# Design review: a minibinder against a MazG-related protein from Gammaproteobacteria

Target sequence: MHRIPALDWIIDYLEKGNIPYLICGGLAAQAYGSKRQLADIDLYVPDQLINQISYMGKDYVTFGPAHHIGEKWDLTYVQFNYIDQIVEIGSDKECKIYDSISKSWCQKKLDFKKYQLLSLYGRQLRVMEKDELITYKRKLGRQVDLEDVSQFV

Starting binder, 94 residues: MLEELIEVVEEMIEEVEDEELKLTLKGIKGSLEFLQDYENGELDKDRYAQMKKHEVEFIVEQLEKSEEIRELAKEKGVDDMEEVIEEIKEIVNN

The predicted pose of the binder on its target:
């Protein structure tokens, strides 16, 4: 049974505190059948709690919490490095993604009650629903996103 | 002031049934605890200056816009929320 210490670290905290979350990105893709090697651990939480999480992990913070505008995301997030594994946590406050199809920024609305419980790396995870993840990755449109979607079961 | 406010927020969290408001109060509590450690000299001020700014902005935003939080705080003895907000804002400048 393969465990990821950083995943255990963050999920143990979130579950103990009954903090809503949604696994997304490459980890979510693996949960639905992607064979791609995991890069970062990506998840979303309610904006009200990103500060509490940032304080809990303050010794491992490498960015934020702060608003960031990149090529594909416009959101508030915090980044941790825990035992050589990057964990990125975005908030739901005015989260936007760049839709590569329409070539415009669109709001990503998150519903933390809409998830699938899926087992991966020895844990049960609250993963963004499959159809939502497909839409999300198609909008992002990076090669890895489209590869992930092609492998979903 | 931070210690007192943390205790008040803890009482609110125990009494509130609305899940969204409860999440907001938990967030405020966490930010206040960070600021308490920052003010007590327990954190490297250069390393955590950006986090401090974000934490102060979050608390101020919630206290300015939520009439529910203001009303609950008043019931628990916080009579001058504007003074509390100004004191929290000053932490950014410390």
């Amino acid at each position: 049974m393969h465990r990821i210490p950083a995943l255990d670290w963050i999920i143990d905290y979130l579950e103990k505190g009954n903090i809503p979350y949604l696994i997304c990105g490459g980890l979510a893709a693996q949960a639905y059948g992607s064979k791609r090697q995991l890069a970062d651990i990506d998840l979303y939480v309610p904006d009200q709690l990103i500060n509490q999480i940032s304080y809990m992990g303050k010794d491992y913070v490498t960015f934020g919490p702060a608003h960031h505008i990149g090529e594909k995301w416009d959101l508030t997030y915090v980044q941790f490095n825990y035992i050589d594994q990057i964990v990125e946590i975005g908030s739901d406050k005015e989260c936007k993604i760049y839709d590569s199809i329409s070539k415009s920024w669109c709001q990503k609305k998150l519903d933390f009650k809409k998830y699938q419980l899926l087992s991966l790396y020895g844990r049960q995870l609250r993963v963004m629903e499959k159809d939502e993840l497909i839409t999300y990755k198609r909008k992002l449109g990076r090669q890895v996103d489209l590869e992930d979607v092609s492998q979903f079961v | 002031m931070l210690e007192e406010l943390i205790e008040v927020v803890e009482e609110m969290i125990e009494e509130v049934e609305d899940e969204e408001l409860k999440l907001t109060l938990k967030g405020i509590k966490g930010s206040l605890e960070f600021l308490q450690d920052y003010e007590n000299g327990e954190l490297d001020k250069d390393r955590y200056a950006q986090m401090k700014k974000h934490e102060v902005e979050f608390i101020v935003e919630q206290l300015e816009k939520s009439e529910e939080i203001r009303e609950l705080a008043k019931e628990k003895g916080v009579d001058d929320m504007e003074e509390v907000i100004e004191e929290i804002k000053e932490i950014v400048n410390n």

The site on the MazG-related protein centred on a helical stretch bearing Asn51, Gln52, Ser54 and Tyr55. The surrounding target loops supplied Pro46, Gln48, Leu49, Lys58, Asp59, Gly64, Pro65 and Lys93. The starting binder met this surface with helices 2 and 3 and the loop between them.

All structures and outcomes described here were computed predictions, and none was tested by experiment. Each design was made from the best one so far, called the baseline, and compared with it.

## 1. L23P+R47K+H54N

Under L23P+R47K+H54N, predicted affinity fell sharply. In the baseline, binder Leu23 lay against target Pro46, Gln48 and Leu49, binder His54 hydrogen-bonded to target Asn51, and binder Arg47 made only glancing contact. The variant could not be placed reliably on the target. Proline may have distorted helix 2, but its effect could not be separated from the others.

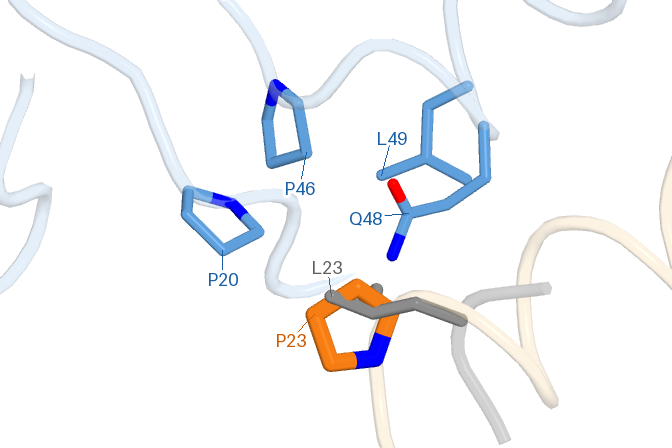
L23P near target Pro46, Gln48 and Leu49, with the old side chain in gray, the new one in orange and target residues in blue. In every panel, a dashed line is a polar contact in that particular model; some don't hold up in repeat predictions, and the text doesn't count them.

## 2. E20R+F34K+E55K

Predicted binding with E20R+F34K+E55K worsened greatly. Binder Glu20 and Glu55 had hydrogen-bonded to target Gln48 and Asn51, respectively, while binder Phe34 rested on target Tyr55. No trustworthy complex emerged once all three were positively charged. Lysine was plausibly a poor replacement for a ring lying against tyrosine, although either charge reversal could also have contributed.

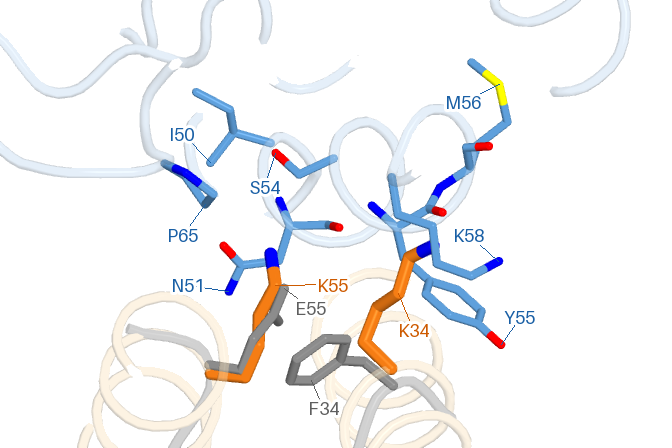
E55K and F34K, overlaid on the baseline pose, near target Asn51, Ser54 and Tyr55.

## 3. E20R+L23E+L43E

Against the baseline, the E20R+L23E+L43E variant lost heavily on predicted affinity, and its position on the target was uncertain. Binder Glu20 and Leu23 had engaged the target loop around Gln48, and binder Leu43 had leaned on target Lys58. A glutamate there might have paired with that lysine, but the cost of putting charges into two packing positions may have outweighed any benefit.

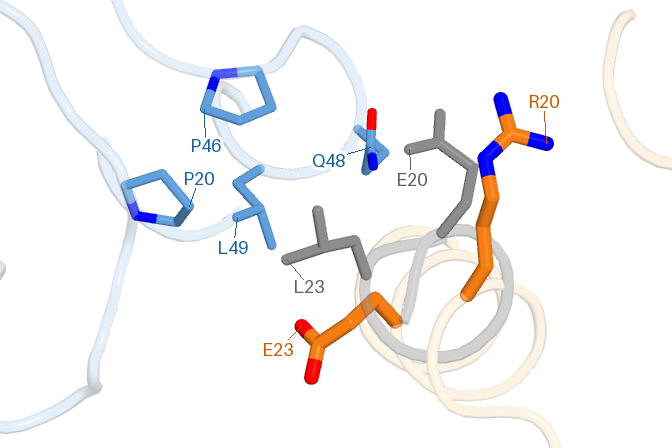
L23E and E20R beside target Pro46, Gln48 and Leu49.

## 4. T24S+S31A+E55R

The T24S+S31A+E55R variant was predicted to lose a great deal of affinity. Binder Thr24 had only brushed target Gln48, whereas binder Ser31 and Glu55 both hydrogen-bonded to target Asn51. An alanine side chain cannot form such a bond, and arginine replaces an acceptor with a donor. Disruption around that asparagine was therefore a reasonable guess, though there was no dependable pose to confirm it.

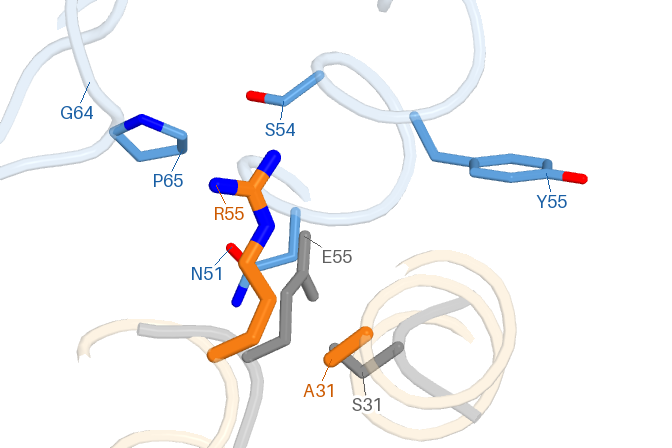
E55R and S31A near target Asn51, Ser54 and Tyr55.

## 5. H54L

The next mutation was H54L. Relative to the baseline, modelled affinity was lowered. Binder His54 had hydrogen-bonded to target Asn51 and rested against target Pro65, while the leucine variant had no clear binding mode. Leucine can pack but has no polar group, which suggested that hydrophobic contact alone was insufficient here.

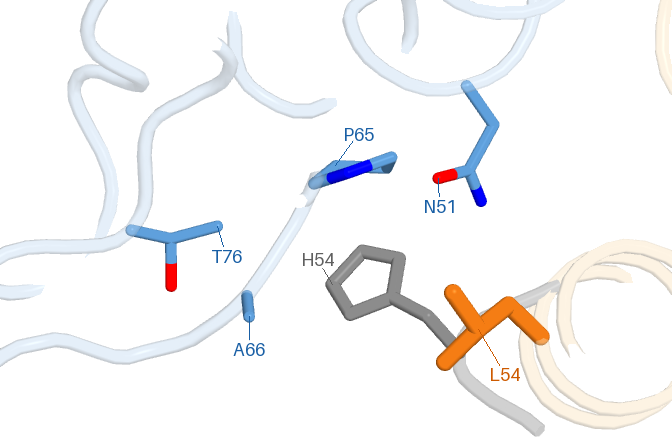
H54L among target Asn51, Pro65, Ala66 and Thr76.

## 6. M51L

Under M51L, computed affinity moved downward. Binder Met51, in helix 3, had reached target Val61 and Pro65. The shorter, branched leucine may have fitted these surroundings less well than flexible methionine, but the complex was too uncertain to show its contacts.

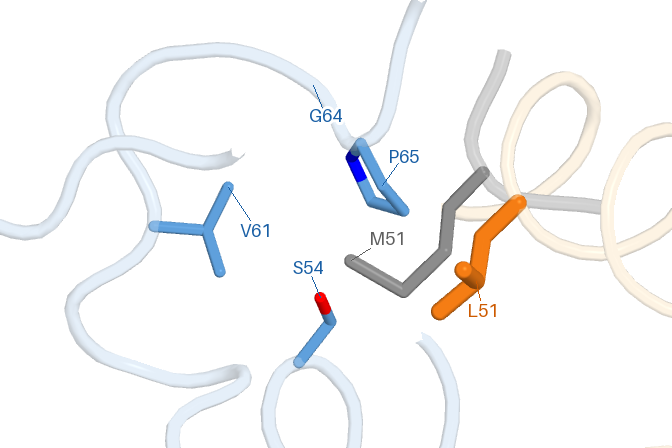
M51L near target Ser54, Val61, Gly64 and Pro65.

## 7. E55K

Modelled binding with E55K worsened severely. Binder Glu55 had both packed against and hydrogen-bonded to target Asn51, and with lysine no convincing arrangement was found. This part of design 2 was thus damaging by itself. Together with design 4, it suggested that a long, positive side chain was ill suited to this spot on helix 3.

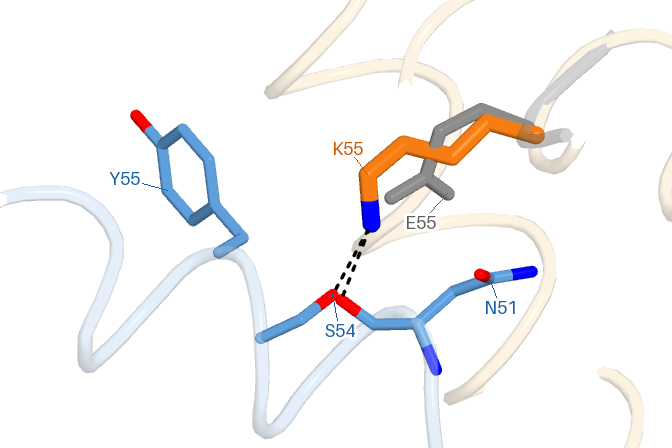
E55K beside target Asn51, Ser54 and Tyr55.

## 8. S31K

Against the baseline, the S31K variant lost by a wide margin on predicted affinity. The small hydroxyl of binder Ser31, in helix 2, had hydrogen-bonded to target Asn51. Lysine probably brought too much length or charge into a close approach, although its contacts could not be established. The starting sequence remained the baseline.

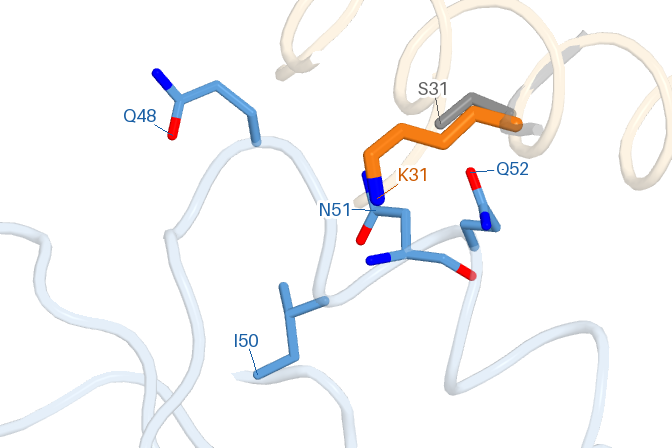
S31K, overlaid on the baseline pose, near target Gln48, Asn51 and Gln52.

## 9. F34I+Y48F+A49G

The F34I+Y48F+A49G variant was predicted to gain affinity and became the baseline. Binder Ile34 packed against target Tyr55, as phenylalanine had. Binder Phe48 stayed against target Lys58 but gave up the tyrosine's hydrogen bond to that residue's backbone. Binder position 49 had no lasting target contact before or after.

Neither the ring at binder position 34 nor the hydroxyl at 48 was essential in this combination. The contacts did not explain the gain, however, and no single mutation could be credited.

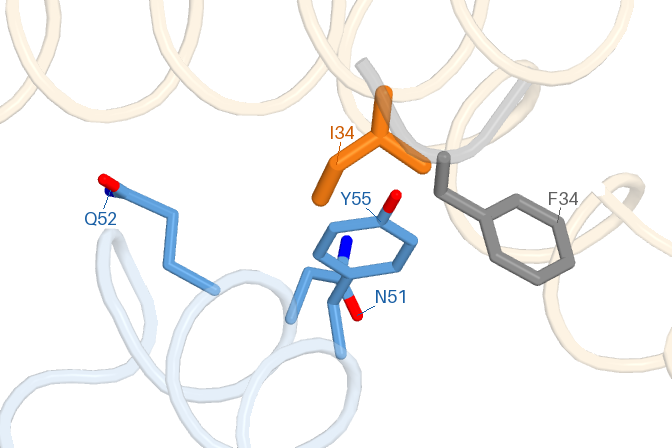
F34I beside target Asn51, Gln52 and Tyr55.

## 10. G27Y+I34K+R47L

This design combined G27Y+I34K+R47L. Relative to the new baseline, expected affinity was greatly lowered, and the binding geometry was unresolved. Binder Gly27 had grazed target Gln48, Leu49 and Gln52, so tyrosine may have lacked room. Binder Arg47 had only skimmed target Lys58 and Asp59. As in design 2, lysine at binder position 34 replaced a hydrophobic partner of target Tyr55, again alongside mutations that could share the blame.

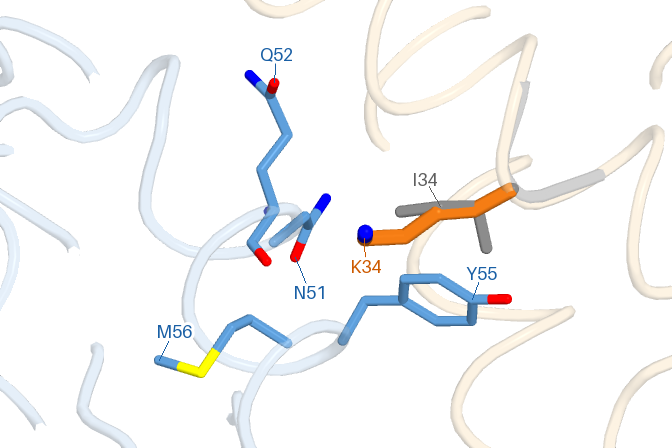
I34K, overlaid on the baseline pose, near target Asn51, Gln52 and Tyr55.

## 11. S31N

Under S31N, predicted affinity moved upward, and the mutation was carried forward. In the baseline from design 9, binder Ser31 made only faint contact with target Asn51. Binder Asn31 both hydrogen-bonded to it and packed against it, while binder Glu55 lost its own hydrogen bond to that residue. The neutral amide apparently supplied useful reach beyond serine without the length and charge of lysine.

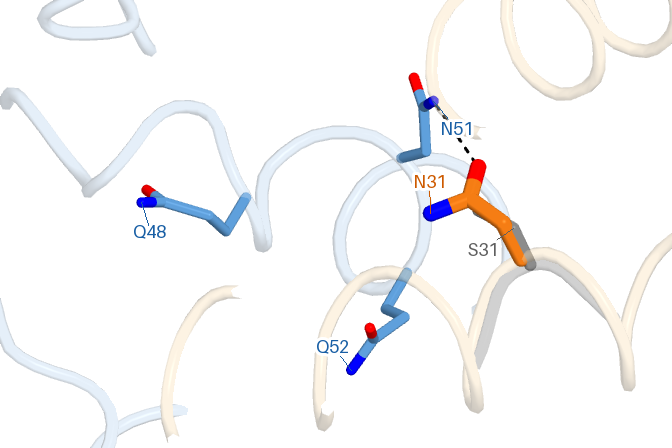
S31N beside target Gln48, Asn51 and Gln52.

## 12. V56A

Computed binding with V56A worsened. Neither valine nor alanine at binder position 56 touched the target consistently, yet binder His54 lost its hydrogen bond to target Asn51. The effect was presumably indirect, perhaps because the smaller side chain gave helix 3 less support within the binder.

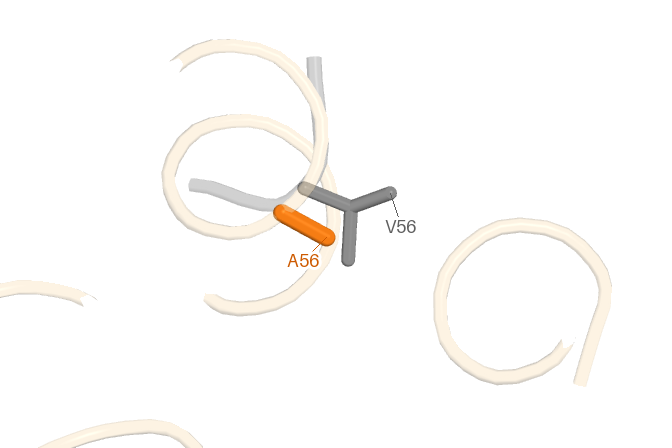
V56A in the binder, with no target residue close enough to draw.

## 13. I59V

Against the baseline, the I59V variant roughly tied on predicted affinity and was not kept. Binder position 59, also in helix 3, had no persistent target contact with either side chain. The hydrogen bond from binder His54 to target Asn51 disappeared here too, so its loss alone was unlikely to explain the decline in design 12.

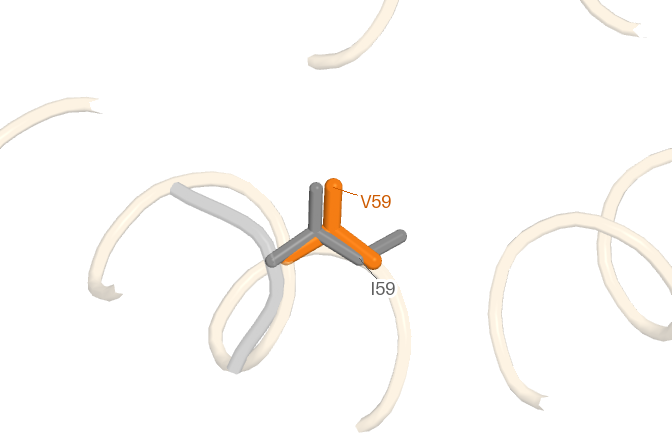
I59V in the binder, with no target residue near enough to show.

## 14. M51L

The M51L variant, made this time from design 11, was predicted to lose affinity. Binder Met51 now lay against target Ser54 and Pro65, and leucine retained only the proline contact. In this setting, the shorter side chain seemed to cover less of the target surface.

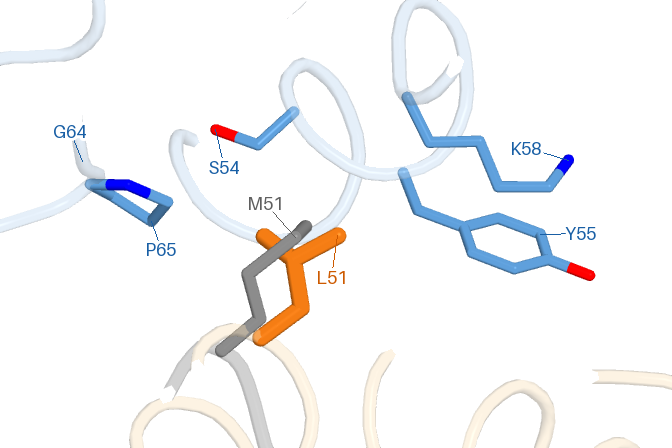
M51L near target Ser54, Tyr55 and Pro65.

## 15. D46E+M51L+E55A

Next came D46E+M51L+E55A. Relative to the baseline, modelled affinity was raised, and all three mutations were kept. Binder Leu51 packed against target Asn51, Tyr55 and Pro65, where methionine had met target Ser54 and Pro65. Binder Ala55 scarcely reached target Asn51, against which glutamate had packed, and binder loop position 46 still had no steady partner.

Elsewhere, binder Ile34 exchanged its contact with target Gln52 for one with target Asn51. Binder Gln50 settled against target Gly64, and binder His54 gained a backbone hydrogen bond to target Asn51.

Because M51L alone had been unfavorable on this same baseline, the gain depended on at least one of its companions. Trimming binder Glu55 may have made room for leucine and its neighbours to repack, but E55A was not tested separately and a role for D46E could not be excluded.

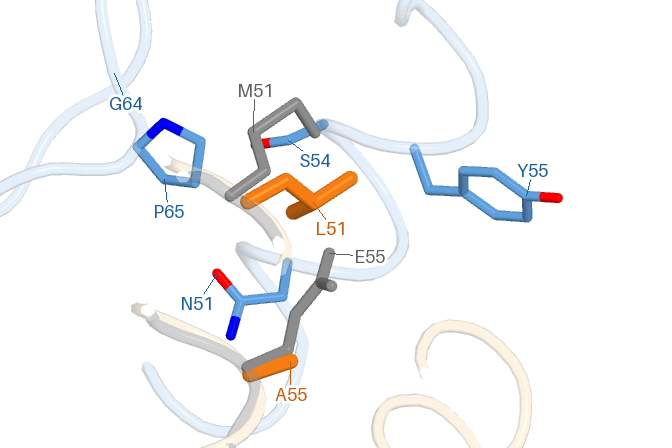
M51L and E55A near target Asn51, Ser54, Tyr55 and Pro65.

## 16. E87K

Under E87K, predicted affinity did not move appreciably, and the baseline stood. Binder position 87, in helix 5, formed no stable contact with the target under either charge. That probably explained why this reversal was tolerated when the same substitution at binder position 55 was not.

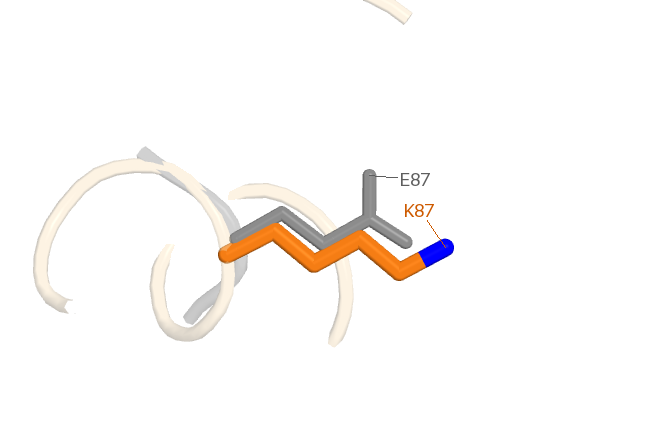
E87K in the binder, with no target residue within drawing range.

## 17. H54S

Predicted binding with H54S improved, making this design the baseline. Binder His54 had packed against target Pro65 and Ala66. Serine kept the backbone hydrogen bond to target Asn51 and replaced that packing with a hydrogen bond to the backbone of target Pro65. Binder Arg47 also gained a salt bridge with target Asp59. A small polar side chain may have let this region sit more snugly, consistent with the earlier setback for nonpolar leucine.

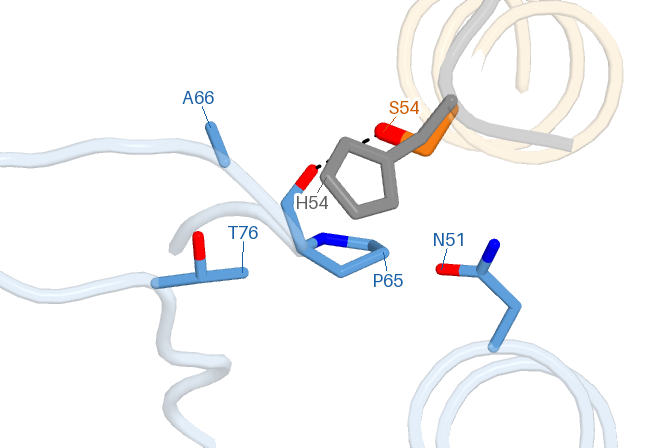
H54S among target Asn51, Pro65, Ala66 and Thr76.

## 18. S54F

Against the baseline, the S54F variant lost heavily on computed affinity. Binder Phe54 rested on target Pro65, but serine's hydrogen bonds to that residue and to target Asn51 were gone. The losses spread along the interface: binder Thr24 no longer hydrogen-bonded to target Gln48, binder Arg47 lost its salt bridge with target Asp59, and binder Gln50 left target Gly64. The bulky nonpolar ring may have pushed the binder out of position.

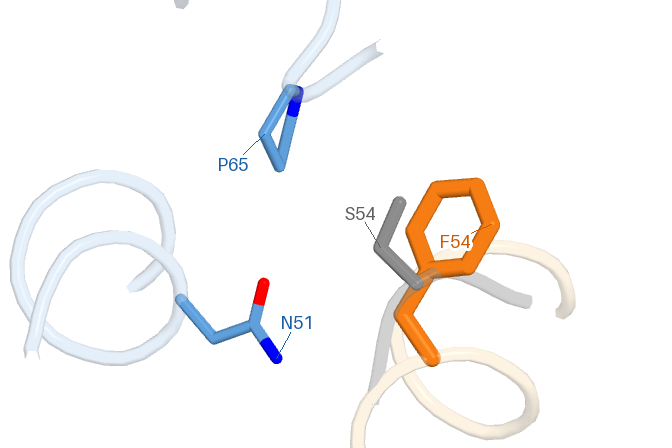
S54F beside target Asn51 and Pro65.

## The best design and what the target favored

Design 17 was the best overall, with predicted binding far better than that of the starting sequence. It carried S31N+F34I+D46E+Y48F+A49G+M51L+H54S+E55A, and its interface was modelled with confidence.

Final binder: MLEELIEVVEEMIEEVEDEELKLTLKGIKGNLEILQDYENGELDKERFGQLKKSAVEFIVEQLEKSEEIRELAKEKGVDDMEEVIEEIKEIVNN

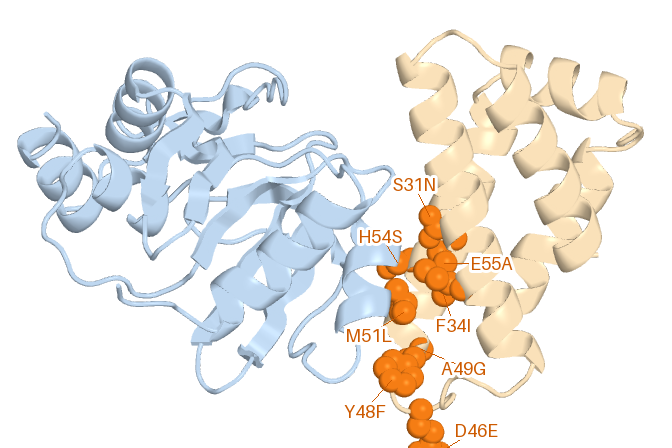
The final complex, with the target in pale blue, the binder in pale orange and side chains that differ from the start as orange spheres.

The predictions favored compact, neutral polar side chains around target Asn51 and Pro65. The clearest evidence came from single mutations: binder Asn31 hydrogen-bonded to the asparagine, and binder Ser54 to the proline's backbone. Nearby, leucine at binder position 51 was favored only together with Ala55 and Glu46; otherwise methionine did better.

The favored interface also had hydrophobic packing, with binder Leu23 and Phe58 at the target's Gln48 loop, binder Ile34 and Leu43 on target Tyr55, and binder Phe48 along target Lys58. Polar contacts completed it: binder Glu20 and Thr24 with target Gln48, binder Asp37 with target Tyr55, and binder Gln50 with the backbone of target Pro65. Binder Arg47 and Glu61 formed salt bridges with target Asp59 and Lys93, respectively. None of these positions was tested alone.

The predictions disfavored lysine at binder positions 31 and 55, leucine or phenylalanine at 54, and alanine in place of Val56. Less directly, the combined mutations argued against proline or glutamate at binder position 23, tyrosine at 27, and charge at 34 or 43. Overall, they favored a binder that kept its hydrophobic contacts and approached target Asn51 with small or medium-sized, uncharged side chains.